# Mutating a minibinder against HypA

The target was hydrogenase maturation factor HypA from Thermoprotei.

Target sequence: MHEWALAEAIVKLIEHRALKDGANRLNRIEIVLGKLQQIDEEIFLYAFKELLNVLKNEKNIEVVEYRLTREDPEFKCNRCGLTWSFDTNTVSSDELEMIHFVPETVHSFISCPHCGSHDFEITRGRGISIRIIESAEV

Starting binder: PSEEELEQMQSELIYELAELKSDPDEDTPAKIERLMNQYADAAEDSEDVQEVVEVGKEIIEEYRQ

Here is the predicted structure of the unmutated complex.
Amino acid sequence: MHEWALAEAIVKLIEHRALKDGANRLNRIEIVLGKLQQIDEEIFLYAFKELLNVLKNEKNIEVVEYRLTREDPEFKCNRCGLTWSFDTNTVSSDELEMIHFVPETVHSFISCPHCGSHDFEITRGRGISIRIIESAEV
Amino acid sequence: PSEEELEQMQSELIYELAELKSDPDEDTPAKIERLMNQYADAAEDSEDVQEVVEVGKEIIEEYRQ
Repeated sequence: MHEWALAEAIVKLIEHRALKDGANRLNRIEIVLGKLQQIDEEIFLYAFKELLNVLKNEKNIEVVEYRLTREDPEFKCNRCGLTWSFDTNTVSSDELEMIHFVPETVHSFISCPHCGSHDFEITRGRGISIRIIESAEV
Repeated sequence: PSEEELEQMQSELIYELAELKSDPDEDTPAKIERLMNQYADAAEDSEDVQEVVEVGKEIIEEYRQ
């Protein structure tokens, strides 16, 4: 399962950071999930919460707060230089699944809104990022 | 690599590591090792990427025990 495997990897990274820094309490975990990734948020959050409970009970490492945000894809036109994002809700779930498995197919569904070129790069929205905040100040 | 490119590399590495873990086989430790070595070389200056590389190596050790 993609969602559980992803949650496991993230919690392992959290554990690694906490042990390295000698911290038993982490103020906030910020997770940014790219919308081009076909991850079920409910399943991911369920797995993440369960694994955080295990981390607390077995390693005495507590995460006080976590936030999940979704990142719209961002593109840059190679012809005219325009940077833009688009709302993934404007494509079908079948099209999103194709983009997930064969990301280069996005060039068939999307064109630069300024010049119409299909020659662009995906600059955001394909990954998952994590930020570990150990103190309450930021 | 720029700071933005390094952030994207960390993001992609986390995802790829998760993909390898999602359907493991007897070759999974070797696949993880190759992935970690690739990113370790490509992103020598990123502490964030190297942190993921270290986690990957810990996972490999768990498979081999």

All structures here were predicted, and every binding outcome was computed from them, not measured.

## Helix 3 and the target's Lys12 to Arg17

Round 1 combined E12A, D41E, E54D and E58S, and was predicted to weaken binding greatly. The shorter Asp54 still lay against target His16 but lost its hydrogen bond to it, while Ser58 gave up a faint contact there. Binder positions 12 and 41 made no lasting contact either way. Lost reach toward His16 was a plausible cause, though no mutation was isolated.

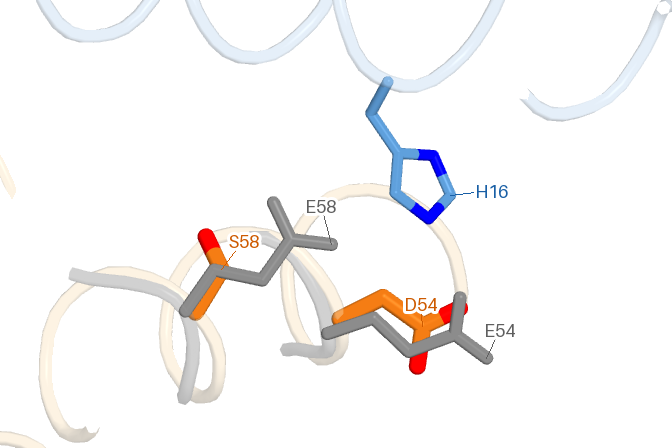
E54D and E58S near target His16, with old side chains gray, new ones orange and target residues blue. The close-ups each come from a single predicted structure, whose polar contacts are dashed; the text goes by what most predictions agree on, which may be fewer bonds.

In round 2, V55W was expected to hurt. The binder's Val55 had nestled against target Lys12, Leu13 and His16, whereas tryptophan touched Ala9 and Lys12. Binder Glu58 gained a salt bridge to Lys12, but Glu62 lost its own, and Glu54 and Ile59 lost packing. The large ring probably fitted this spot poorly.

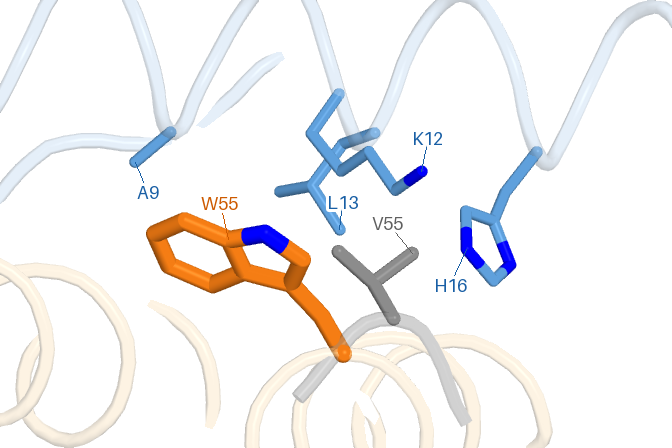
V55W beside target Ala9, Lys12, Leu13 and His16.

With Q8A, K21E, V55H and E62Y, the round 3 design was predicted to bind much more weakly. Like tryptophan, His55 left target Leu13 and His16 for Ala9. The binder also lost the salt bridges from Lys21 to target Glu8 and from Glu62 to target Lys12, so packing and charge pairing may both have mattered.

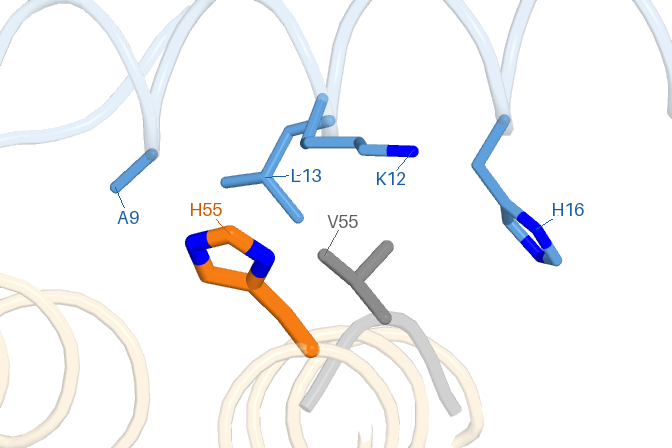
V55H with target Ala9, Lys12, Leu13 and His16.

Round 4 brought Q8L, E19T, K21N and V55R, which were expected to hurt badly. No reliable binding arrangement emerged. Possible costs included putting arginine near target Lys12 and replacing the binder's partners for target His2 and Glu8.

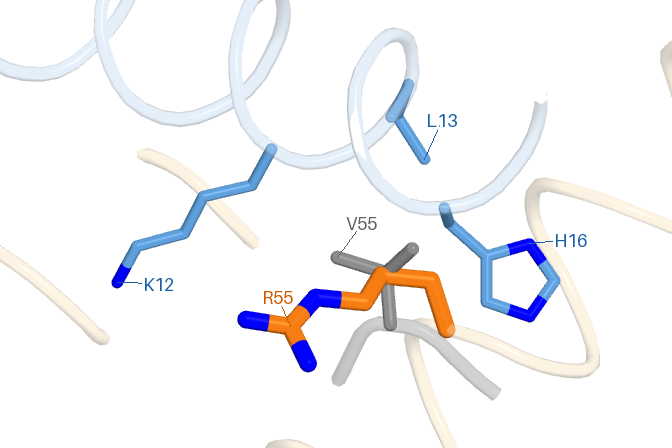
V55R near target Lys12, Leu13 and His16.

E51R, in round 5, left predicted binding about unchanged. The binder's Glu51 had rested on target Leu13 and Arg17, forming a salt bridge with the latter. Arginine put a like charge beside Arg17 but kept the packing and extended it to His16, which may have compensated. The starting design remained the baseline.

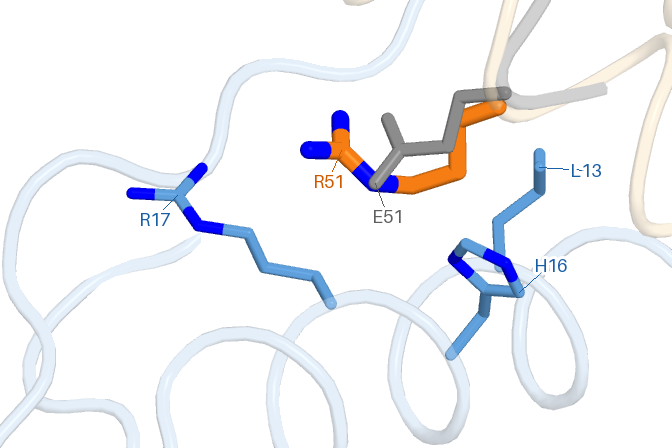
E51R alongside target Leu13, His16 and Arg17.

Round 6 tested E58P, which was predicted to weaken binding sharply. The binder's Glu58 had only grazed target His16, yet the mutant could not be placed with confidence. Proline lacks a backbone NH for helical hydrogen bonding, so it probably disturbed helix 3.

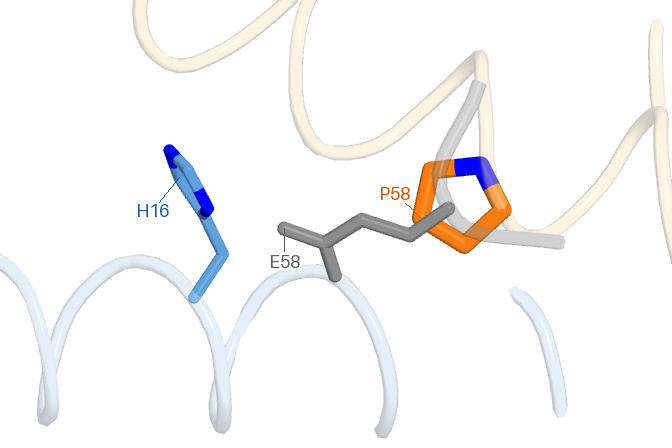
E58P near target His16.

## Around the target's Leu13 and Ile128

In round 7, I14V was expected to hurt severely. Ile14, on binder helix 1, had made hydrophobic contact with target Leu13 and Ile128, and valine yielded no dependable complex. That one missing carbon mattered so much suggested a site needing a close fit.

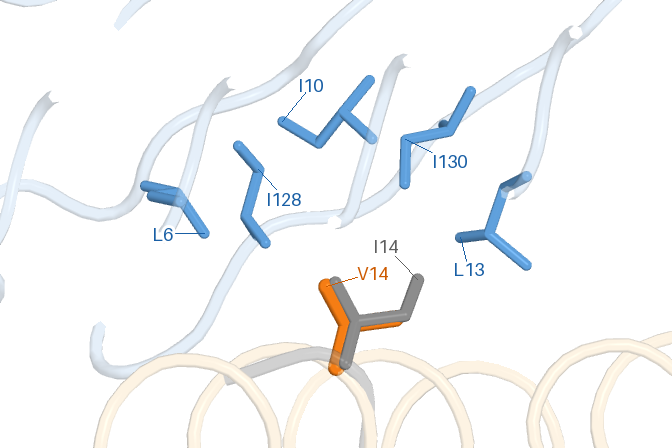
I14V among target Leu6, Ile10, Leu13, Ile128 and Ile130.

The E51K design of round 8 was predicted to bind far more weakly, and its placement was uncertain. Lysine removed the acid that paired with target Arg17, but so had the tolerated arginine. Charge alone therefore could not account for the result, and the contacts left the difference unexplained.

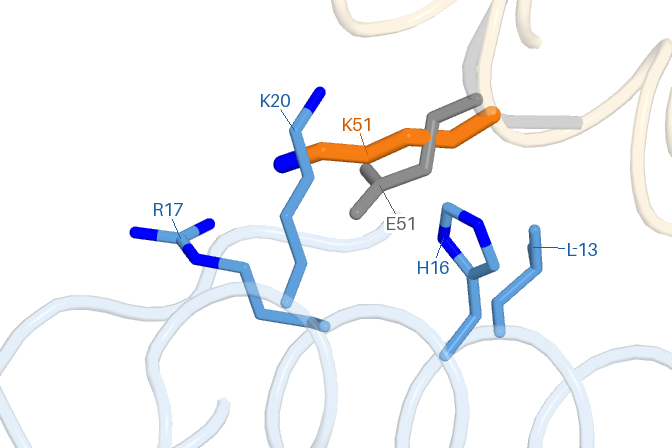
E51K near target Leu13, His16, Arg17 and Lys20.

Round 9 introduced S11N, which was expected to hurt. The binder's Ser11 had hydrogen-bonded to the backbone of target Ile128. Asparagine kept that bond, added one to the Ile130 backbone and pressed against Ile128 and Ser129. However, binder Ile14 lost contact with Ile128, so the larger neighbor may have bought polar contacts at the expense of hydrophobic fit.

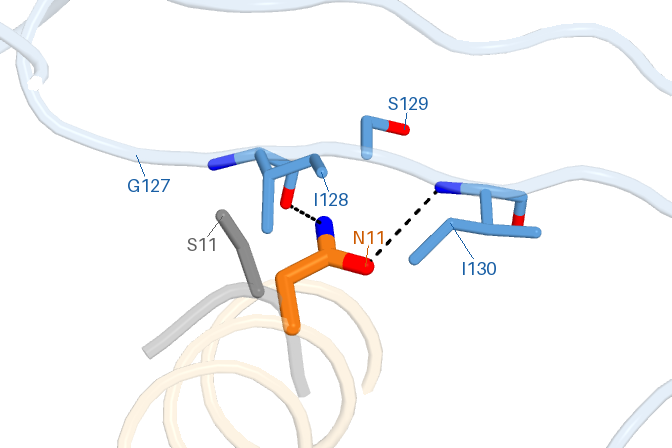
S11N beside target Gly127, Ile128, Ser129 and Ile130.

Together, I14H, E19N, S22Q and E51Y were predicted to weaken binding greatly in round 10. No trustworthy complex was obtained. A polar ring at the binder's sensitive position 14 was a reasonable suspect, but its partners for target His2 and Arg17 had also changed.

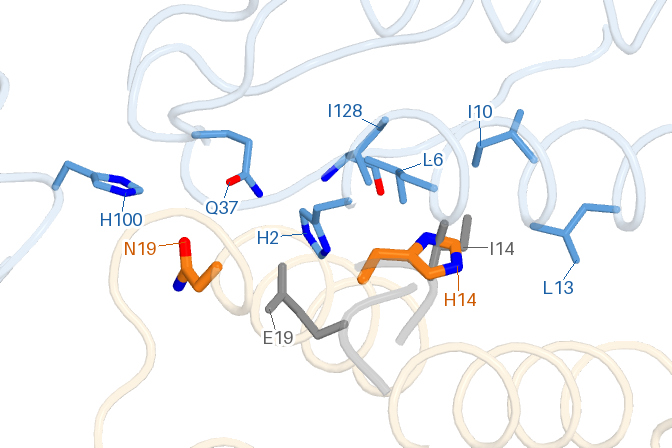
I14H and E19N with target His2, Leu6, Ile10, Leu13, Gln37, His100 and Ile128.

## Along the target's Thr123 to Ile133

Round 11 made E4P, which was predicted to strengthen binding and became the baseline. The binder's Glu4 had formed a salt bridge with target Arg124, which proline only brushed. Binder Gln8 now met target Thr123 and hydrogen-bonded to the Arg126 backbone, and binder Tyr15 bonded to target His2, although Ser11 lost a hydrogen bond to the Ile128 backbone. Proline is often tolerated in a helix's first turn, and here it may have helped seat helix 1.

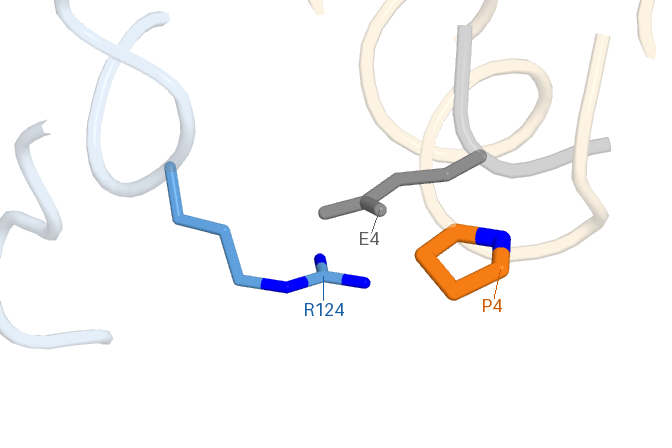
E4P next to target Arg124.

Round 12 added D23A, D48F, E51D and E61A, a set that was expected to help and was carried forward as the baseline. The binder's Asp48 had paired with target Arg17, whereas Phe48 lay across Ile130, Arg131 and Ile133 on a target strand. Asp51 gave up contact with target Leu13 but formed salt bridges with both Arg17 and Lys20. Neither alanine made steady contact, and binder Tyr15 lost its hydrogen bonds. New hydrophobic burial and added charge pairing were both plausible contributors, but were not tested separately.

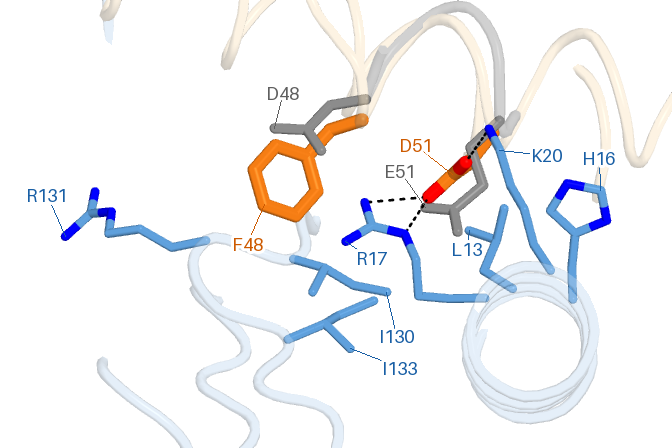
E51D and D48F with target Leu13, His16, Arg17, Lys20, Ile130, Arg131 and Ile133.

## Across both binding helices

I14V, S22D, Q50R and E54Y were expected to hurt considerably in round 13. In the baseline, Ile14 sat against target Ile10 and Leu13, while valine only skimmed the surrounding side chains, consistent with round 7. Tyr54 stayed on target His16 but lost the hydrogen bond to it and the salt bridge to Lys20. Asp22's new hydrogen bonds to target Met1 and His2 evidently did not make up the difference.

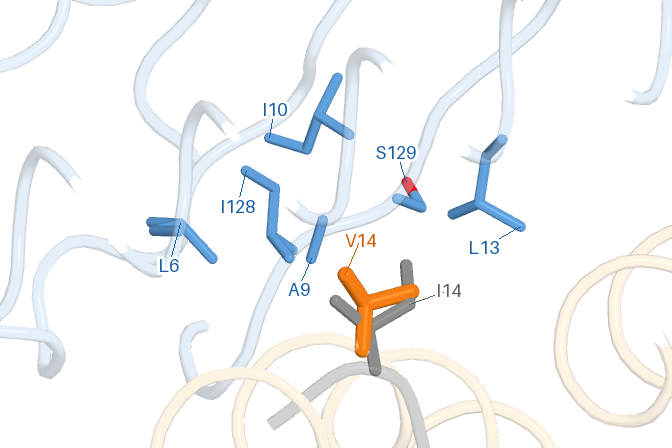
I14V amid target Leu6, Ala9, Ile10, Leu13, Ile128 and Ser129.

Round 14 combined Q10W, Y15I, A18V and F48I, and the design was predicted to bind much more weakly. The binder shifted on the target. Trp10 lacked glutamine's hydrogen bond to the target Ile130 backbone, Ile15 moved from target Gln37 to Ile128, and Ile48 left the strand that phenylalanine had covered. Val18 kept alanine's contacts with target Ala5 and Leu6. The shift made individual blame hard to assign.

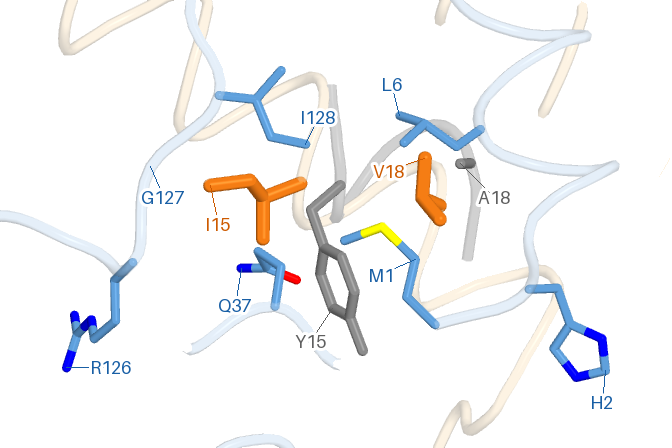
A18V and Y15I with target Met1, His2, Leu6, Gln37, Arg126, Gly127 and Ile128.

For round 15, E7M, I14M, E19Y and D51H were predicted to weaken binding markedly. Met14 retained hydrophobic contacts, but the binder lost the salt bridges from Glu7 to target Arg124 and Arg131, and from Asp51 to target Arg17 and Lys20. Tyr19 also dropped the hydrogen bond to target His2. Removing these acids together probably cost more than the new packing returned.

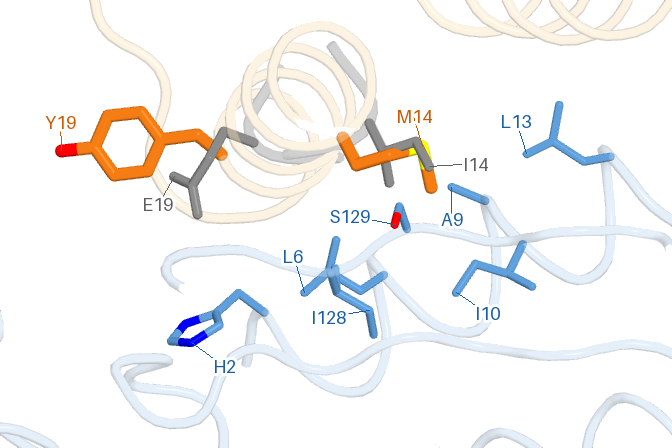
I14M and E19Y near target His2, Leu6, Ala9, Ile10, Leu13, Ile128 and Ser129.

In round 16, Q10L, F48E, E54D and K57R were expected to hurt substantially. Binder positions 10 and 48 both lost steady contact with the target strand, which may have been the main cost. Asp54 kept its hydrogen bond to target His16 this time but no longer paired with Lys20. Position 57 stayed clear of the target.

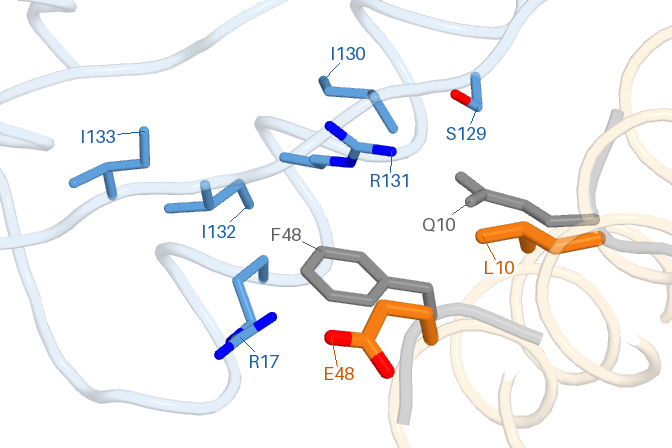
F48E and Q10L near target Arg17, Ser129, Ile130, Arg131, Ile132 and Ile133.

## The overall interface

The best design came from round 12 and carried E4P, D23A, D48F, E51D and E61A. It was predicted to bind much more tightly than the start, with a confidently modelled interface.

Final binder: PSEPELEQMQSELIYELAELKSAPDEDTPAKIERLMNQYADAAEDSEFVQDVVEVGKEIIAEYRQ

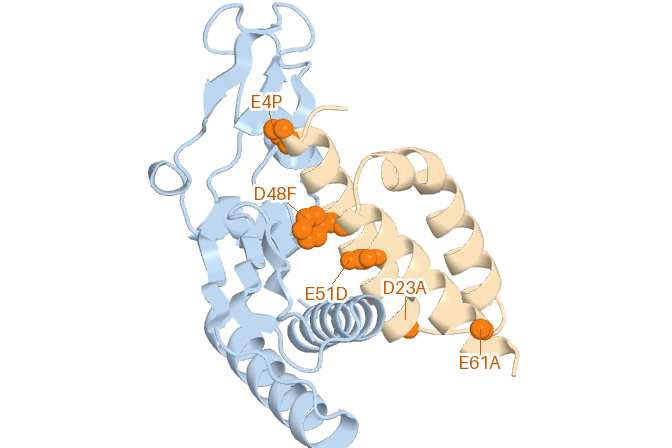
The final complex, with the target pale blue, the binder pale orange and side chains changed from the start as orange spheres.

The predictions favored a closely fitted hydrophobic center, with binder Ile14 against target Ile10 and Leu13, and compact Val55 against target Lys12, Leu13 and His16. Along the target's 124–133 stretch, they favored binder Pro4 at Arg124, small Ser11 by Ile128, and Gln8 and Gln10 bonding to the backbone. Aromatic Phe48 covered target Ile130 and Ile133, though its benefit was seen only in combination.

Around this center, the preferred design placed acids opposite the target's basic residues: Glu7 at Arg124 and Arg131, Asp51 at Arg17 and Lys20, Glu54 at His16 and Lys20, and Glu62 at Lys12. Not every salt bridge was essential, as E4P and E51R showed. The predictions argued against shrinking Ile14, enlarging Ser11 or Val55, placing lysine at 51, putting proline at 58 within helix 3, and removing several charge pairs at once.